The binder covers a mixed surface on peptide deformylase from Alkaliphilus metalliredigens: glycine-containing loops with exposed backbone, nonpolar valines and leucines, and scattered acidic side chains. The binder itself is a helical minibinder of 92 residues.

Target sequence: MAIRLIRTDDDPVLRKKSRVVDKIDSRIHTLLDDMIETMYEADGVGLAAPQVGILKQVIVIDVGEGVIELINPEIIKETGSQCDVEGCLSLPGHSGEVERPAIVKVRGLNRQGKMVEIQGTELLARALCHEIDHLNGILFTDKIIKE

Starting binder: SQAAAEYFRRLPEAHRRQFLDVLDVSAEEVLNPSEEVARALLAAVRRRVAEAERTGDWSRAKRAILYAYSWAKRGFPELFEEVKEYLEFLRF

The two are predicted to dock like this:
Amino acid sequence: MAIRLIRTDDDPVLRKKSRVVDKIDSRIHTLLDDMIETMYEADGVGLAAPQVGILKQVIVIDVGEGVIELINPEIIKETGSQCDVEGCLSLPGHSGEVERPAIVKVRGLNRQGKMVEIQGTELLARALCHEIDHLNGILFTDKIIKE
Amino acid sequence: SQAAAEYFRRLPEAHRRQFLDVLDVSAEEVLNPSEEVARALLAAVRRRVAEAERTGDWSRAKRAILYAYSWAKRGFPELFEEVKEYLEFLRF
Repeated sequence: MAIRLIRTDDDPVLRKKSRVVDKIDSRIHTLLDDMIETMYEADGVGLAAPQVGILKQVIVIDVGEGVIELINPEIIKETGSQCDVEGCLSLPGHSGEVERPAIVKVRGLNRQGKMVEIQGTELLARALCHEIDHLNGILFTDKIIKE
Repeated sequence: SQAAAEYFRRLPEAHRRQFLDVLDVSAEEVLNPSEEVARALLAAVRRRVAEAERTGDWSRAKRAILYAYSWAKRGFPELFEEVKEYLEFLRF
């Protein structure tokens, strides 16, 4: 496991679309391990692979309930709405209110290549949406609510 | 409130130890959820945030916020709403 450099601010990698992972091999396992260690070292609750310069559809999340790993995640259902403050490891010093679904269901693969579904509410729903946005080059600052 | 105790039980041992350390509570307290325990968790969150503001080190405060939020989500709505104001210190 190794700490990776978190890309910040206007780094072009943050605006690129991440590629589907076609093969889950030892490189993907190493990426997952490194992302988890990097997330914890930075005291984050989530991290997406483009934030460490890797344009692959891989995210990790831990909102106080243990680590969730998702490969090729896809939101398959959204219900309701919530509005709360977000910040990002890649945008230090920035925060703002963002509207997200109240409940989200996400489908993806675990590190063994098996399909999993995660339903998130509250902080987990927000984290899932935030990290999946990174895979599409979308930053929370694009979605800050203005009065 | 039994859901809050169950959340704590399901945490890995290292995370349970960290929970108790950053929130200044005993396992017995968090396994017997009550409004008194919930108020103690909130007070601990506030102490950790005040420490972080003085020192610039947010590691313990962020952990306290996450654990208190997750515990309170499971049956302590007043604590849950109070802790939500500290979520701005978390990073995704």

Every structure and binding effect here is computed, and none is measured. Each mutant is compared with the reference, meaning the best design so far, and every swap is in the binder.

What does L66S, in helix 5, do?

Prediction: Predicted affinity falls sharply. Binder L66 rests against target V45 and V63, whereas with serine the model finds no reliable placement for the binder. A small polar side chain probably cannot cover these nonpolar valines. Leucine stays.

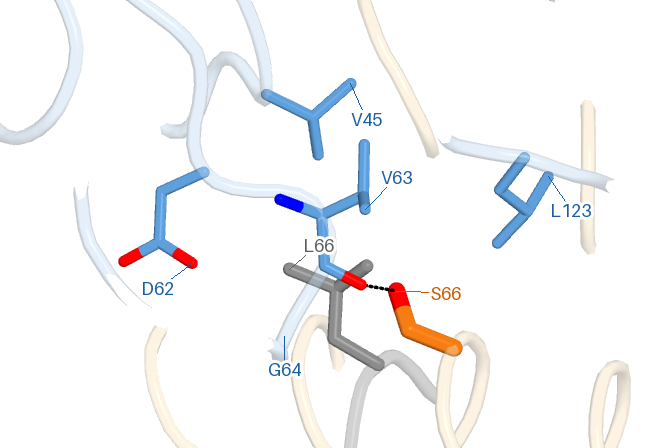
L66S near target V45 and V63, with the old side chain gray, the new one orange and target residues blue. In every panel, a dashed line is a polar contact in that particular model; the text counts only contacts that most of the models share.

How does S70L, a turn further along helix 5, fare?

Prediction: The swap is predicted to impair binding. Binder S70 hydrogen-bonds to the backbone of target V63, which leucine only grazes. Binder Y7 also loses its hold on target G64 and E65, suggesting that the added bulk disturbs the fit along this loop. Serine stays.

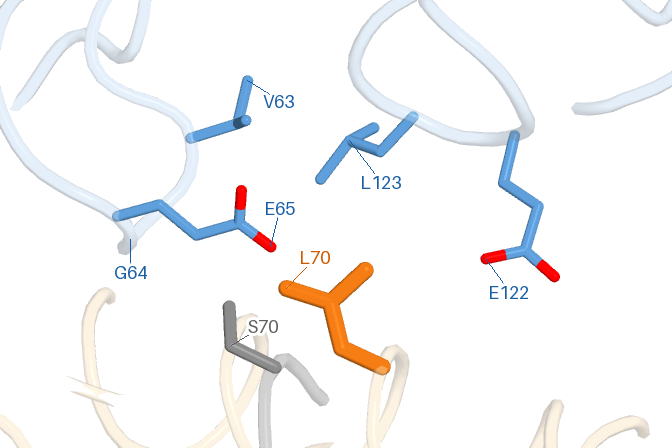
S70L beside target V63, G64 and E65.

What happens with Y7N, in helix 1?

Prediction: Predicted affinity is about the same. Tyrosine touches target G64 and E65 and hydrogen-bonds to the G64 backbone. Asparagine makes no lasting contact, and the salt bridge from binder R74 to target E65 also goes. These contacts seem dispensable here, but the swap is not kept.

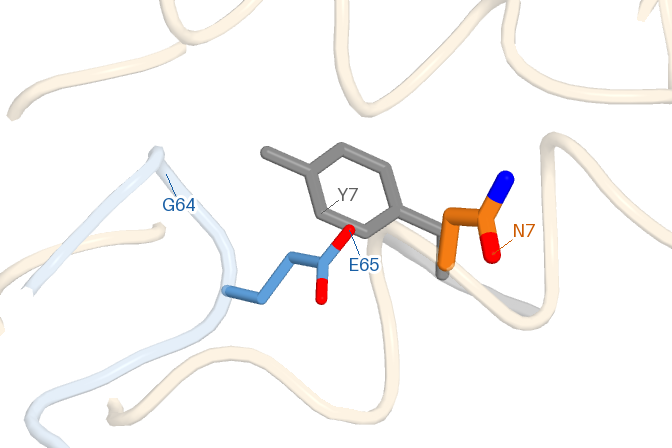
Y7N beside target G64 and E65.

What about L90N, in the binder's C-terminal loop?

Prediction: This mutant is far less likely to bind, by the model. Binder L90 lies against target V45 and L123; with asparagine, no dependable bound arrangement emerges. A polar amide may sit poorly between these nonpolar groups. The reference stands.

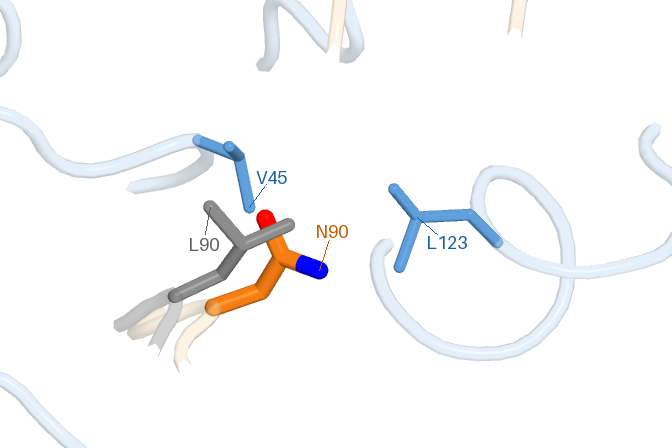
L90N with target V45 and L123.

How does S70E, in helix 5, affect the complex?

Prediction: It is predicted to destabilize the complex. Serine's bond to the target V63 backbone gives way to a negative charge near target E122, which probably repels it. Binder K73 and F92 gain contacts with target E122 and H130, respectively, but binder Y7 again loses its contacts. Serine remains.

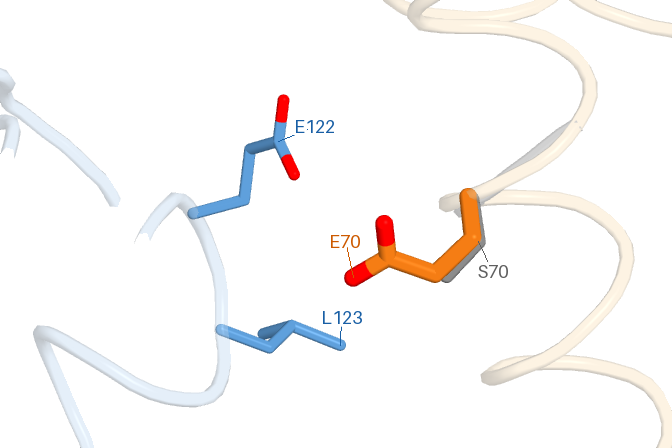
S70E near target E122 and L123, with the old binder laid onto the new pose.

What follows from R91P, in the C-terminal loop?

Prediction: Predicted affinity falls. Proline keeps the backbone hydrogen bond to target V45 and still touches target C88 and L89, but trades target G87 for G44. Binder L90 also slips off target V45, so the rigid ring may distort the tail. The swap is dropped.

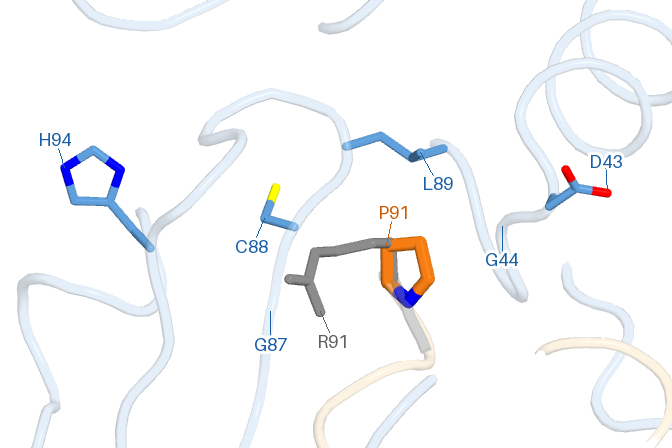
R91P among target G44, G87, C88 and L89.

And R91S, at the same position?

Prediction: Modelled binding hardly changes. Serine keeps the backbone bond to target V45 and contact with L89, while giving up G87 and C88. Binder F92 loses its backbone bond to target L89, but binder H15 and L66 now reach target Y40 and G64, respectively, perhaps compensating. The reference keeps arginine.

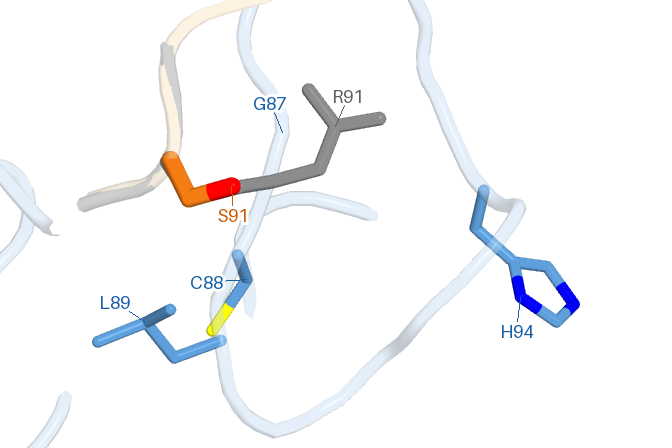
R91S near target G87, C88 and L89.

What does F80H, in helix 6, do?

Prediction: The swap is predicted to improve binding. Phenylalanine merely leans on target E122, while histidine hydrogen-bonds to it, and binder Y69 now does too. A ring that donates a hydrogen bond plausibly suits a carboxylate better. Elsewhere, binder L66 gains contact with target G64, and binder Y7 leaves target E65. This mutant becomes the reference.

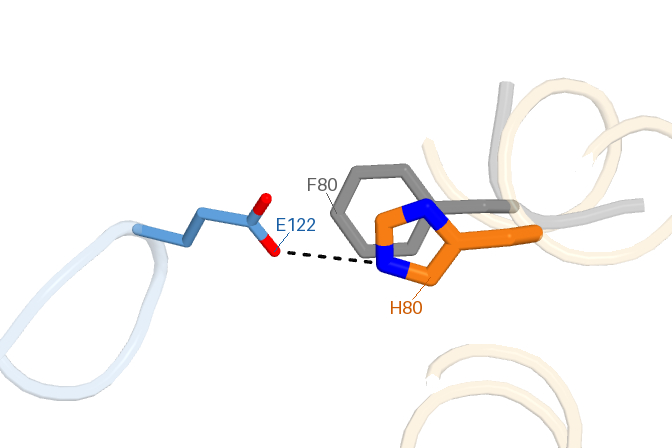
F80H beside target E122.

How does E88R, also in helix 6, fare?

Prediction: Predicted affinity rises. Both side chains lie against target V85, so the contacts do not explain the gain. Replacing a negative charge with a positive one may suit this acid-rich surface. E88R is carried forward with F80H.

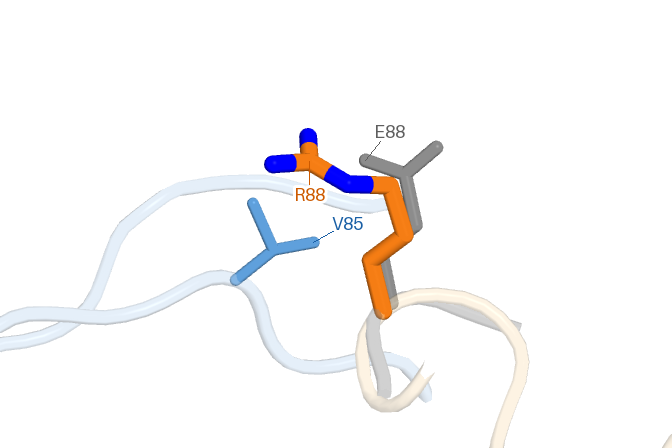
E88R beside target V85.

What happens with L90S, in the C-terminal loop?

Prediction: The mutant is about as likely to bind, by the model. Serine keeps contact with target V45 and loses L123, which binder L87 now touches. Leucine is therefore not essential in this reference. The contrast with L90N may reflect serine's smaller size, cover from binder L87, or the swaps adopted since. L90S is not kept.

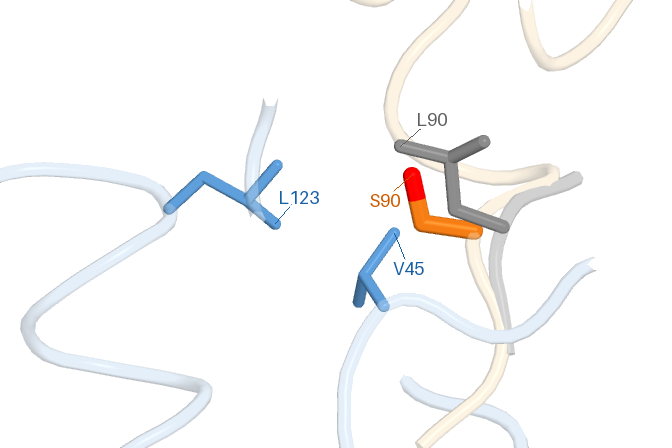
L90S with target V45 and L123.

What do Y7F, in helix 1, and R91M, in the tail, do together?

Prediction: The pair is predicted to impair binding. Phenylalanine lacks tyrosine's hydroxyl and loses the bond to the target G64 backbone, though it touches G64 and E65. Methionine preserves arginine's contacts but removes its charge. Neither swap is tested alone, so the cause is unresolved, and both are dropped.

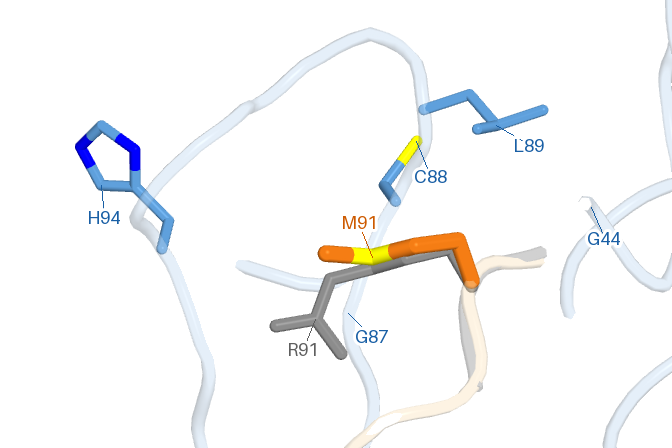
R91M near target G87, C88 and L89.

What is the effect of S59N, in helix 5?

Prediction: Predicted affinity falls. Serine and asparagine both hydrogen-bond to target D43, so the contacts offer no explanation. The longer amide might form that bond with poorer geometry. Serine stays.

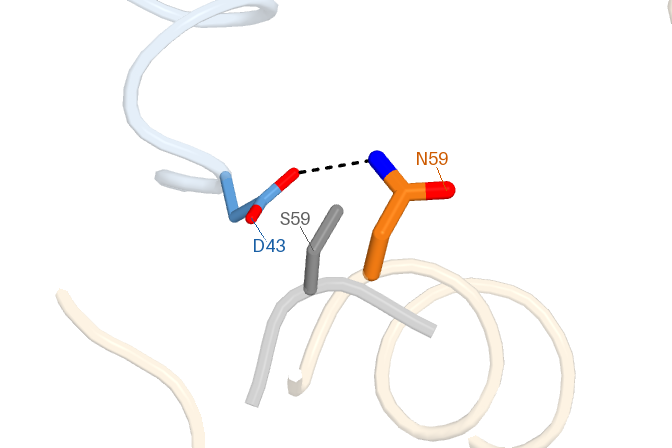
S59N beside target D43.

How do A27P, in helix 3, and R91Q, in the tail, fare together?

Prediction: They are predicted to stabilize the complex. Binder position 27 makes no persistent target contact before or after. Glutamine retains arginine's contacts and adds a hydrogen bond to the backbone of target C88. That bond could help, but so could an effect of proline on the binder's fold, and neither swap can take sole credit. Both join the reference.

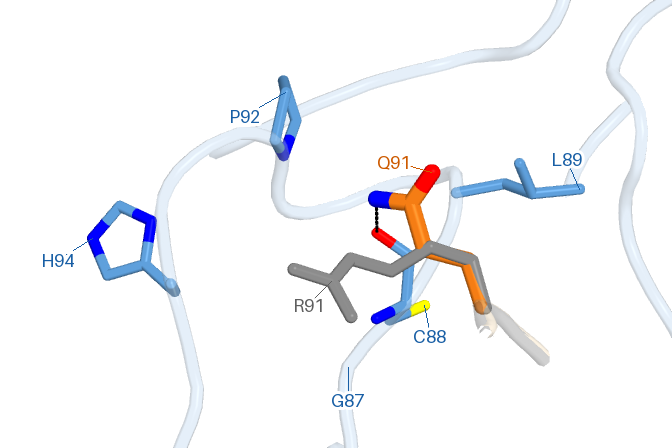
R91Q among target G87, C88, L89 and P92.

What about S59D, in helix 5?

Prediction: By the model, this mutant is less likely to bind. Aspartate still touches target D43, but serine's hydrogen bond is replaced by neighboring negative charges that probably repel. The reference is unchanged.

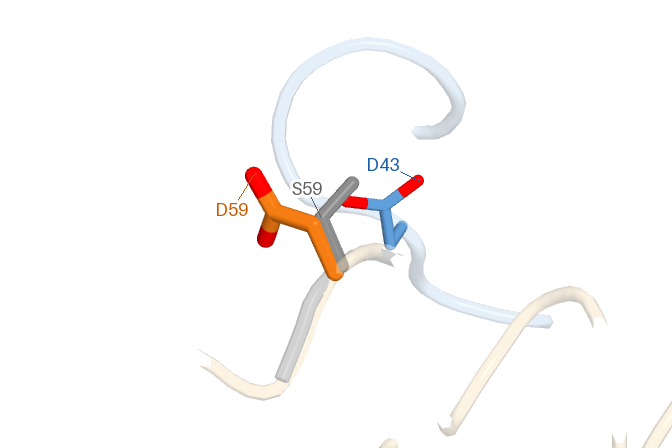
S59D beside target D43.

What does Y7I, in helix 1, do?

Prediction: Predicted affinity holds roughly steady. Isoleucine touches target E65 in place of G64, losing tyrosine's hydrogen bond. Binder S70 moves its bond from the backbone of target V63 to that of G64, binder L11 meets target E65, and binder K73 bonds to target T121. This region appears able to rearrange. Tyrosine is retained.

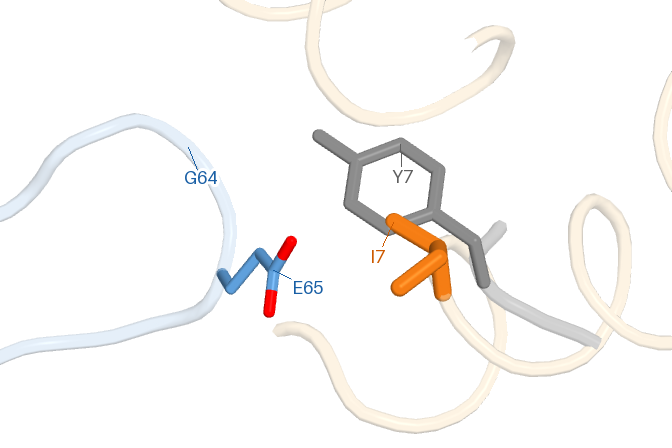
Y7I beside target G64 and E65.

How does S70L, in helix 5, fare in the current reference?

Prediction: It is predicted to destabilize the complex greatly. Leucine lies against target G64 and E65 but forfeits the bond to the V63 backbone. Binder S59, L66 and H80 lose their respective interactions with target D43, V45 and E122, suggesting that bulk here shifts a broad stretch of the interface. Serine stays.

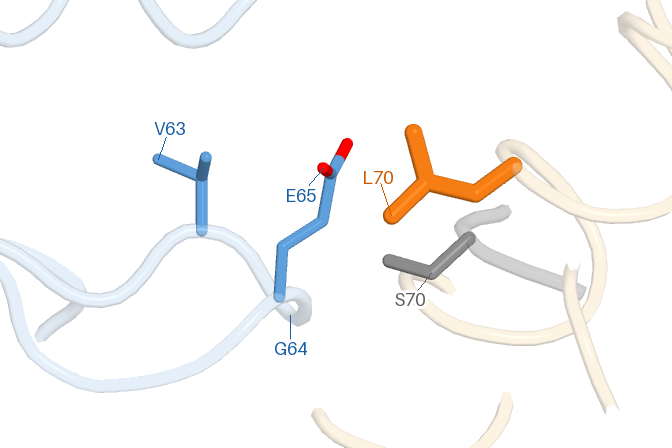
S70L with target V63, G64 and E65.

The best design overall carries A27P, F80H, E88R and R91Q, and its predicted binding is far better than that of the starting binder.

Final binder: SQAAAEYFRRLPEAHRRQFLDVLDVSPEEVLNPSEEVARALLAAVRRRVAEAERTGDWSRAKRAILYAYSWAKRGFPELHEEVKEYLRFLQF

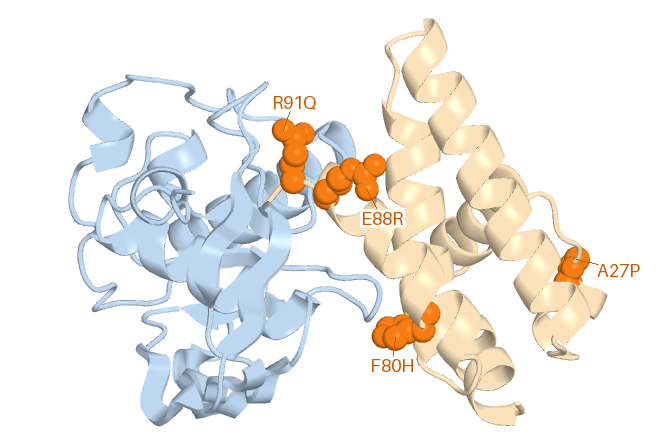
The whole final complex, with the target pale blue, the binder pale orange and side chains that differ from the start as orange spheres.

The predictions favor a binder that covers this target's nonpolar patches while hydrogen-bonding to its acids and exposed backbone. In helix 5, that means leucine at 66 against target V45 and V63, with small serines at 59 and 70 for target D43 and the V63 backbone. In helix 6, they favor a hydrogen-bonding histidine at 80, facing target E122, and arginine over glutamate at 88.

In the modelled tail, binder Q91, favored together with P27, bonds to the target backbone. Binder F92 nestles among target V45, L123, A127 and H130, though no swap tests its importance. Binder positions 7, 90 and 91 each tolerate some change. The predictions argue against serine at 66, asparagine at 59 or 90, proline at 91, bulk at 70, and acidic side chains at 59 or 70, close to the target's own D43 and E122.